A minibinder for a DUF2948 family protein

The target, a DUF2948 family protein from Rhodothalassium salexigens, presents strands and loops where hydrophobic patches lie among arginines and acidic side chains. A binder has to cover those patches while leaving the charges and exposed backbone with partners or access to water. Nothing here is measured in a lab: both the structures and the effect of each edit are computed.

Target sequence: MAKKPLKLVARTTEDVEVVSALLQDATVKVGDMTYRPGERRFACVVNRYRWEGRDGRRRRRGERVRAGVHADFVQAARVQNLSLDQHETVLDLLAIRAEVREGGPETLTFVFAGGAAIELTVDGFELVLEDISQPWRARRRPEHALD

Starting binder, 72 residues: WIDLYEYIKAKGKDPYKEENAFGDSKLARLFMQLIETQDAIRAHGPSEALLAREASLLEQLHDAPDGASAAQ

A model of the two together, with the target as the first chain:
């Protein structure tokens, strides 16, 4: 049966929480990330576990899919605990945090295992998640799957 | 924290004209081109050329060598 590709656009903190859950334990290579200040954009290509399917919860192994993630309206980007020149390093994405601060700028923070993080300062939330491949069977379920 | 704009400048590059600090893999380039094509469709409406380019880029992204451990 054909698999319906996922595409979501997050424009609120609540929307970002949904996207964050769908990207839990996604893997991403440093070399597959892009930040272009002139275009006000951060983007990456990830390998995500398909948490959304009821079939995935009923199957022991579930599925993974290649996905594109991009954030727009980016004013600034900074990183922590990340070796930028190690392009083959693979990171485990734990969460994306959307924060609205009184008197301060809005932020989207990509939080990775091991303490690495990428913080984007944004003029407004626009975070897009789009599946860009056929899914495949996962070799094993991520640690946090189905308690 | 390291600011990425300042990081790129410190390497002697122009942040507005050079690639980012993260690398320039085929997957990253193809995905940026896909986003640009989708922006053009949104801004100017679909055309045969834009839709063909979008479909070609999606096929290339589907077929490209895996990035983060998906097929290894």

The binder's N-terminus lies along target A77 to Q80, a loop follows target G31 to Y35, and helix 2 crosses the strands bearing target V45 and H70. Helix 3 reaches target I132 to Q134. All edits are to the binder, and each round starts from the best design so far.

Round 1 tries H62->N in helix 3, and the variant is predicted to bind more tightly than the starting design. Asparagine keeps histidine's hydrogen bond to the backbone of target Q134 and its packing on S133, but no longer packs on Q134. A smaller polar group may fit this loop more easily, though the contacts do not explain the gain. N62 is carried forward.

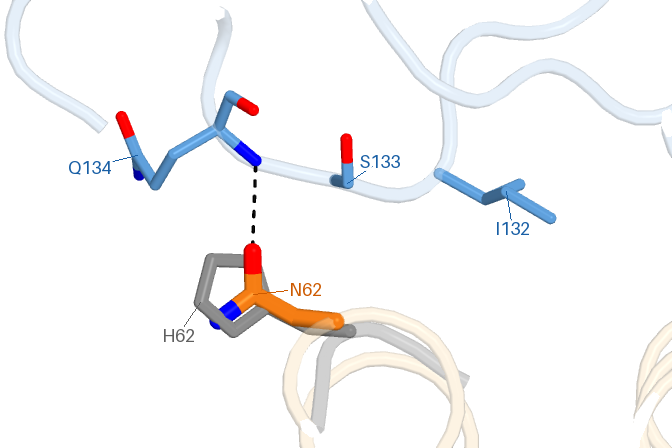
H62->N beside target I132, S133 and Q134, with the old side chain gray, the new one orange and target residues blue. Each close-up shows one of several predicted models, with close polar atoms joined by dashes; the text goes by what most predictions agree on, which may be fewer bonds.

Round 2 combines F22->L, S25->E, L27->V and E36->D, giving a weaker binder by the model's reckoning. In the binder's loop, F22 reaches a hydrophobic patch including target V30, M33, F42 and L84, whereas leucine contacts only Y35. E25 loses serine's hydrogen bonds to target G31 and D32 and sits near the like charge of E88. In helix 2, V27 loses target D32, while D36 keeps the salt bridge to target R36. Several losses could contribute, and the set is dropped.

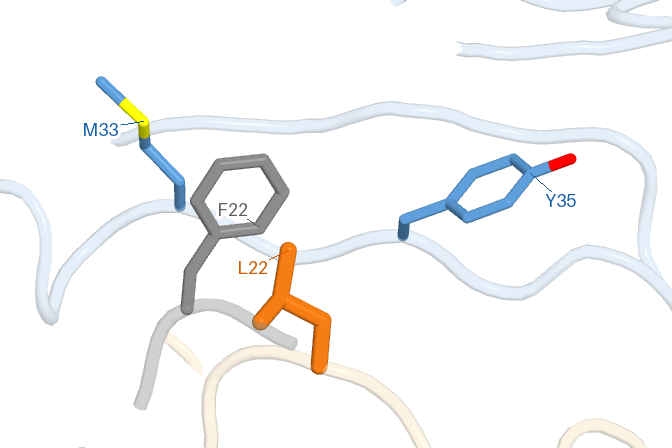
F22->L near target M33 and Y35, with the old binder laid onto the new pose.

In round 3, I35->H and L61->R leave the predicted hold much looser. I35 in helix 2 packs on target R41 and H70, and L61 in helix 3 on target I132. The variant cannot be placed reliably, so its contacts are unknown. Arginine near target R66 and a polar ring in place of isoleucine are both plausible liabilities.

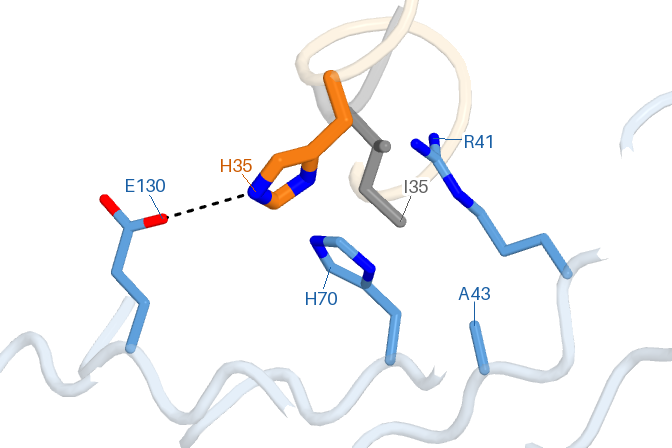
I35->H with target R41, A43, H70 and E130.

Round 4's sequence, containing E19->R, S25->V, L58->I and A64->F, is expected to bind far more loosely. R19 gains a backbone hydrogen bond to target T34 but brings positive charge near target R36. V25 merely packs on target G31 and D32, where serine makes hydrogen bonds, and I58 loses target I132. F64 only retains a backbone bond to target R66. The lost bonds and packing are likely causes, and none of these edits stays.

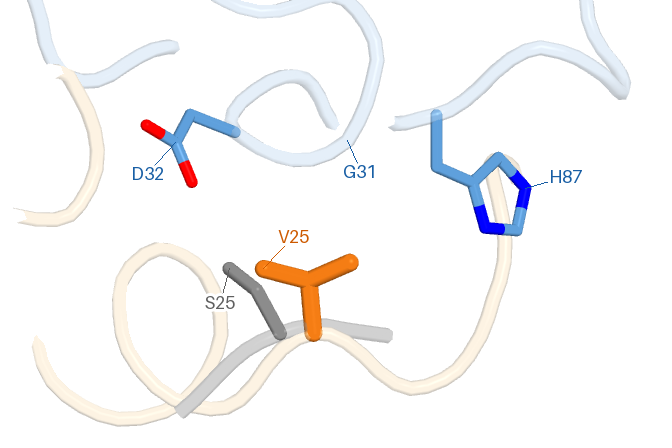
S25->V with target G31, D32 and H87.

Introduced in round 5, E19->V, N20->S, L27->K and D63->N are together about neutral for predicted binding. Lysine preserves leucine's packing on target D32, V45 and R66, presumably through its long hydrocarbon stem, and its new salt bridge to D32 may be offset by repulsion from R66. S20 keeps a hydrogen bond to the backbone of target Y35 but loses the one to M33. V19 and N63 only graze the target. The best design so far stands.

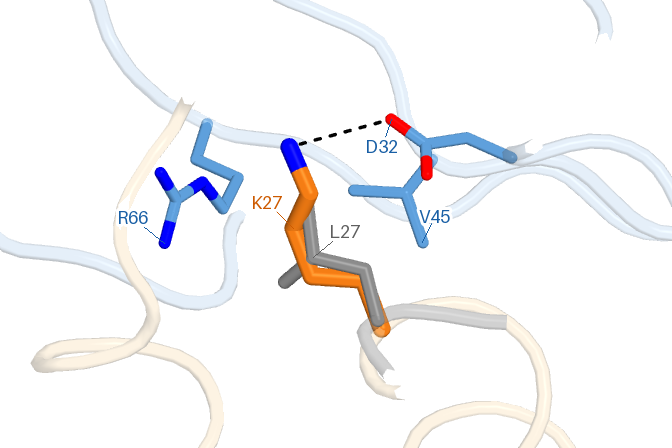
L27->K with target D32, V45 and R66.

Carrying F22->Q, S25->V, M32->L and D39->W, the round 6 binder is greatly impaired in modelled binding. No trustworthy arrangement emerges. The edits remove the ring from the hydrophobic patch, the hydroxyl that bonds to target G31 and D32, and the charge that pairs with target R41. They also reshape position 32 beside target T34 and R36, so blame cannot be divided.

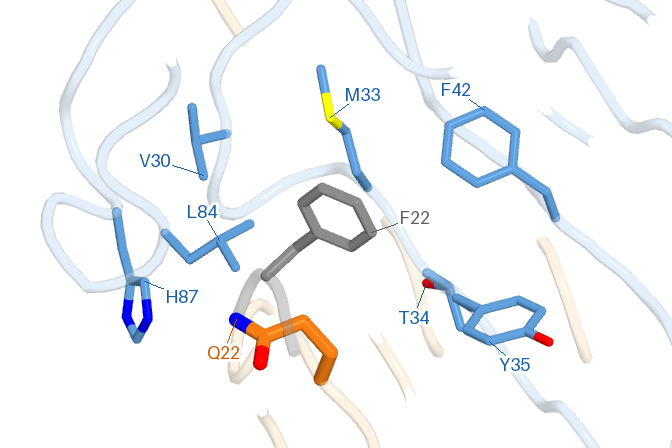
F22->Q near target V30, M33, F42 and L84, with the variant laid onto the earlier design's pose.

Round 7 brings F22->D, E36->F, L61->E and D66->N, and predicted binding is much weaker than for the best design so far. D22 has no stable contact, as might be expected of a charge offered to a hydrophobic patch. F36 and N66 give up salt bridges to target R36 and R66 respectively, while E61 keeps leucine's contacts. The set is discarded.

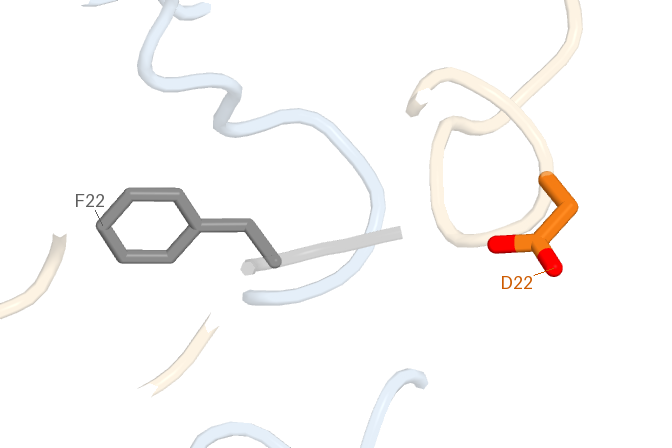
F22->D, with the old binder laid onto the new pose and no target residue close enough to draw.

Round 8 makes F31->Y alone, and by the model's reckoning it binds about as well as the best design so far. This helix 2 ring still covers target A43 to V45 and G68 to H70. Its hydroxyl adds hydrogen bonds to H70 and the V69 backbone, which may only repay the cost of taking it out of water. F31 remains.

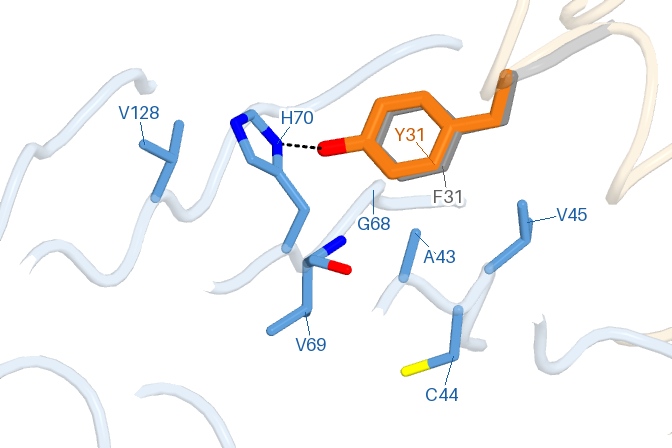
F31->Y against target A43 to V45 and G68 to H70.

In round 9, A21->M and F22->W loosen the predicted hold. M21 adds packing on target T34 and R36. Tryptophan keeps much of the hydrophobic patch and reaches target L82, but loses T34, Y35 and V79, and binder D66 loses its salt bridge to target R66. The larger ring may shift the fit, although neither edit is tested alone. Both are dropped.

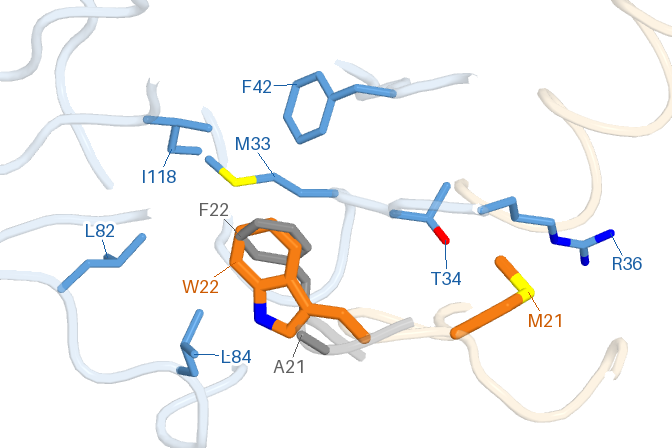
F22->W and A21->M with target M33, T34, R36, F42 and L84.

Round 10's sequence, with Y5->V, F31->Y, S69->K and A71->S, is predicted to bind more tightly. In helix 1, V5 still packs on target P37, now joined by binder I8, and binder A21 gains a backbone hydrogen bond with target Y35. Y31 makes the same bonds as in round 8. In helix 4, K69 packs on target W136, where serine only brushes N47, and S71 makes no lasting contact. Since Y31 alone is neutral, the gain probably needs the other edits. All four are carried forward.

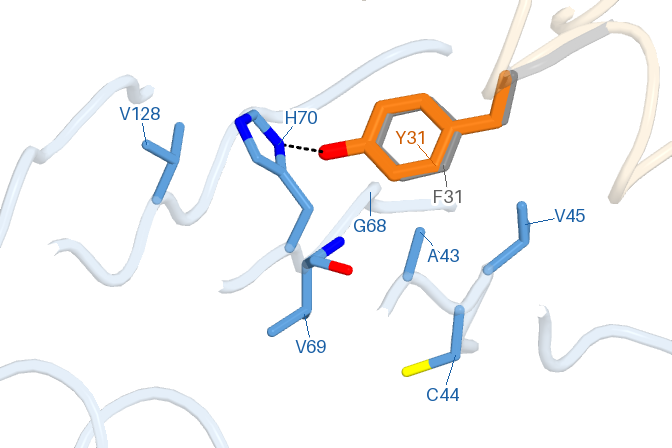
F31->Y with target A43, V45, V69 and H70.

Introduced alone in round 11, L27->Q is a setback for predicted binding. Glutamine keeps target V45 but loses D32 and R66, and some helix 1 and loop contacts slip too. Given lysine's showing in round 5, this position seems to need enough hydrocarbon to span all three residues, even if the tip is charged. L27 stays.

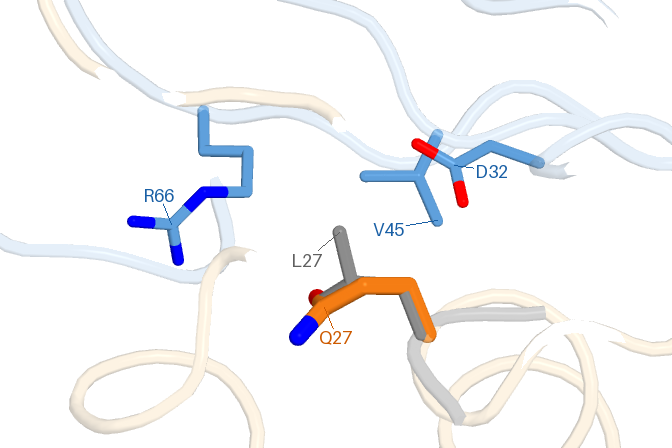
L27->Q with target D32, V45 and R66.

Carrying S71->D, the round 12 binder is essentially unchanged in modelled binding. Neither side chain holds a contact with the target, so the charge probably just meets water. S71 stays.

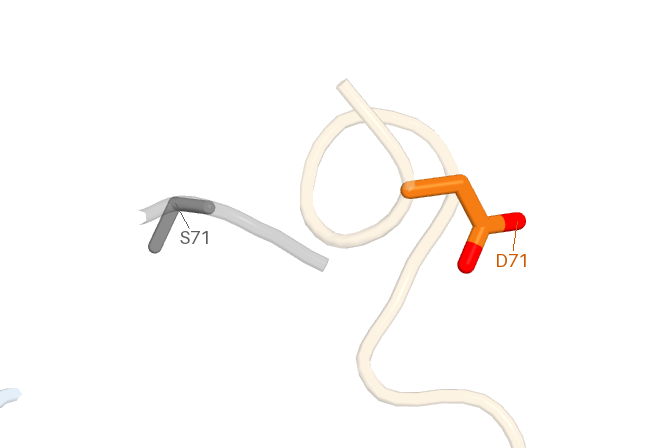
S71->D, with the old binder laid onto the new pose and no target residue near enough to show.

Round 13 pairs F22->I with A28->S, and the variant and the best design so far are predicted to bind about equally. I22 packs only on target L84 but makes backbone hydrogen bonds with T34 and Y35. S28 trades packing on target D32 for a bond to its backbone, and binder E18 gains a salt bridge to target R36. These additions may make up for the missing ring, so phenylalanine is not indispensable. Neither edit is kept.

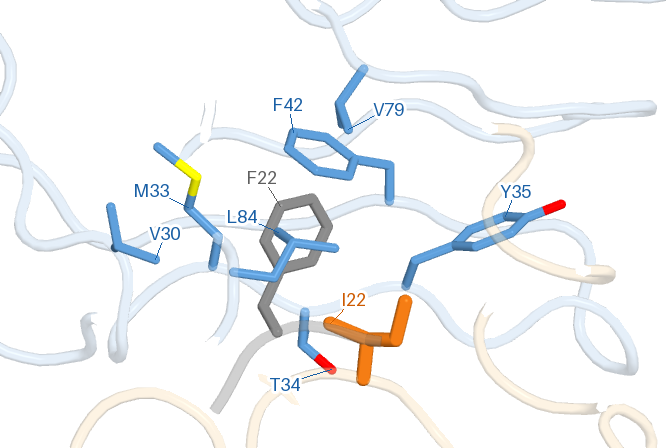
F22->I with target M33, T34, Y35, F42 and L84.

Round 14 tries Q38->H in helix 2, which the model reckons about as good as the best design so far. Glutamine's hydrogen bond to target E130 gives way to glancing contact with K7 and E130, suggesting that this bond contributes little. Q38 stays.

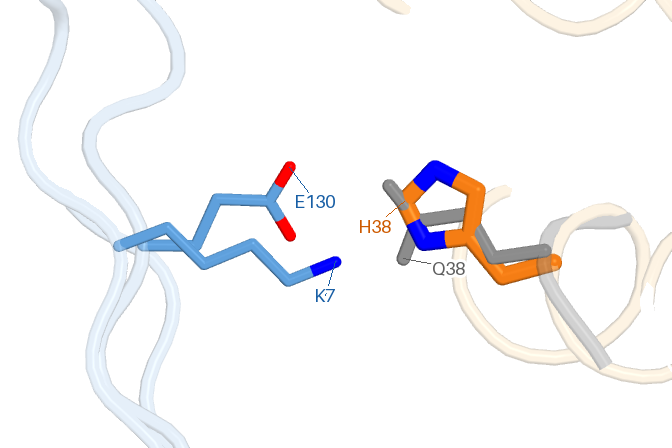
Q38->H with target K7 and E130.

In round 15, E18->G and M32->K tighten the predicted hold. E18 has no persistent contact, whereas glycine makes a backbone hydrogen bond to target R36, perhaps because the loop bends more freely. K32 exchanges methionine's packing on target T34 and R41 for a salt bridge to E39 and packing on R36, despite that arginine's like charge. Either edit could be responsible, and both are carried forward.

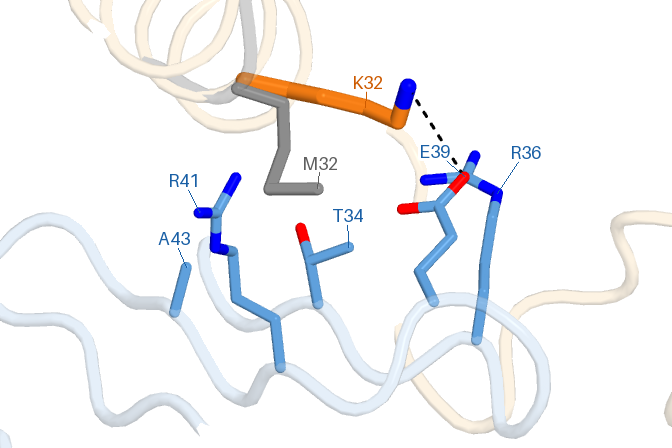
M32->K with target T34, R36, E39 and R41.

Round 16's sequence, containing Y31->F and A68->D, is expected to bind with much the same tightness. F31 loses the hydroxyl's hydrogen bonds but keeps the ring's packing, and D68, like alanine, only skims the target. With round 8, this suggests that the ring matters more than its hydroxyl. The pair is not adopted.

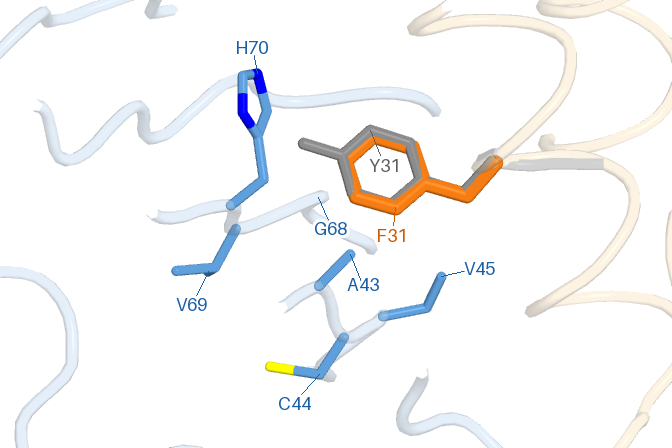
Y31->F against target A43 to V45 and G68 to H70.

Introduced in round 17, D3->M, L27->N, A64->M and Q72->D are a large setback for predicted binding. M3 packs on target R78, and M64 only brushes target R66. N27 hydrogen-bonds to target D32 and R66 but no longer packs on R66, while D72 loses glutamine's hydrogen bond and packing with target R64. The new bonds may be poor compensation for leucine's hydrocarbon, though the edits cannot be separated. All are dropped.

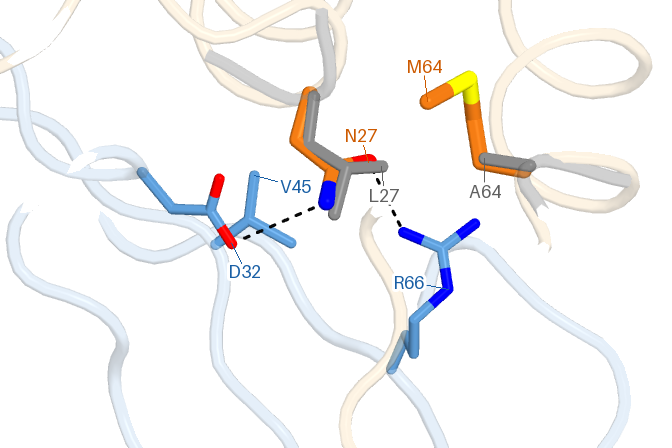
L27->N and A64->M with target D32, V45 and R66.

The best design overall comes from round 15 and is predicted to bind far better than the start, with a confidently modelled interface. It carries Y5->V, E18->G, F31->Y, M32->K, H62->N, S69->K and A71->S.

Final sequence: WIDLVEYIKAKGKDPYKGENAFGDSKLARLYKQLIETQDAIRAHGPSEALLAREASLLEQLNDAPDGAKASQ

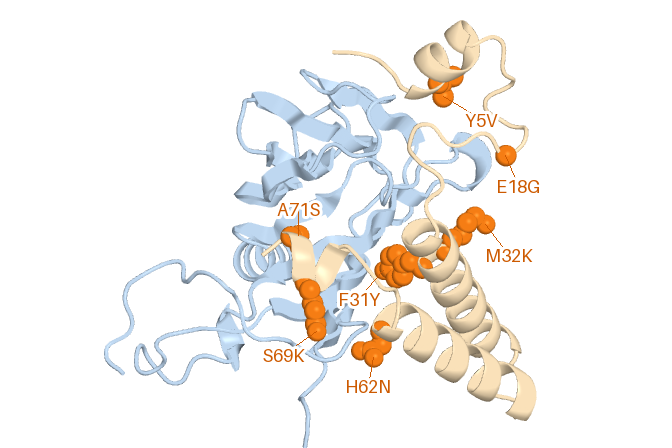
The final complex, with the target pale blue, the binder pale orange and side chains that differ from the start as orange spheres.

The predictions favor a binder with phenylalanine or tyrosine at 31 over the target's strands, leucine or a similarly long hydrocarbon stem at 27 beside target V45, and a hydrophobic residue at 22, with phenylalanine the best supported. Binder W1, I2 and L4 hold the strand around target V79 but are untested. Asparagine is favored at 62, as is the pairing of G18 and K32 beside target R36 and E39. Positions 38 and 71 tolerate the changes tried.

The clearest thing to avoid is glutamine at 27. Less certainly, because the edits come in groups, the predictions disfavor polar residues or tryptophan at 22, short side chains at 27, and removing binder S25's hydrogen bonds, the packing of I35, L58 and L61, or D39's salt bridge to target R41.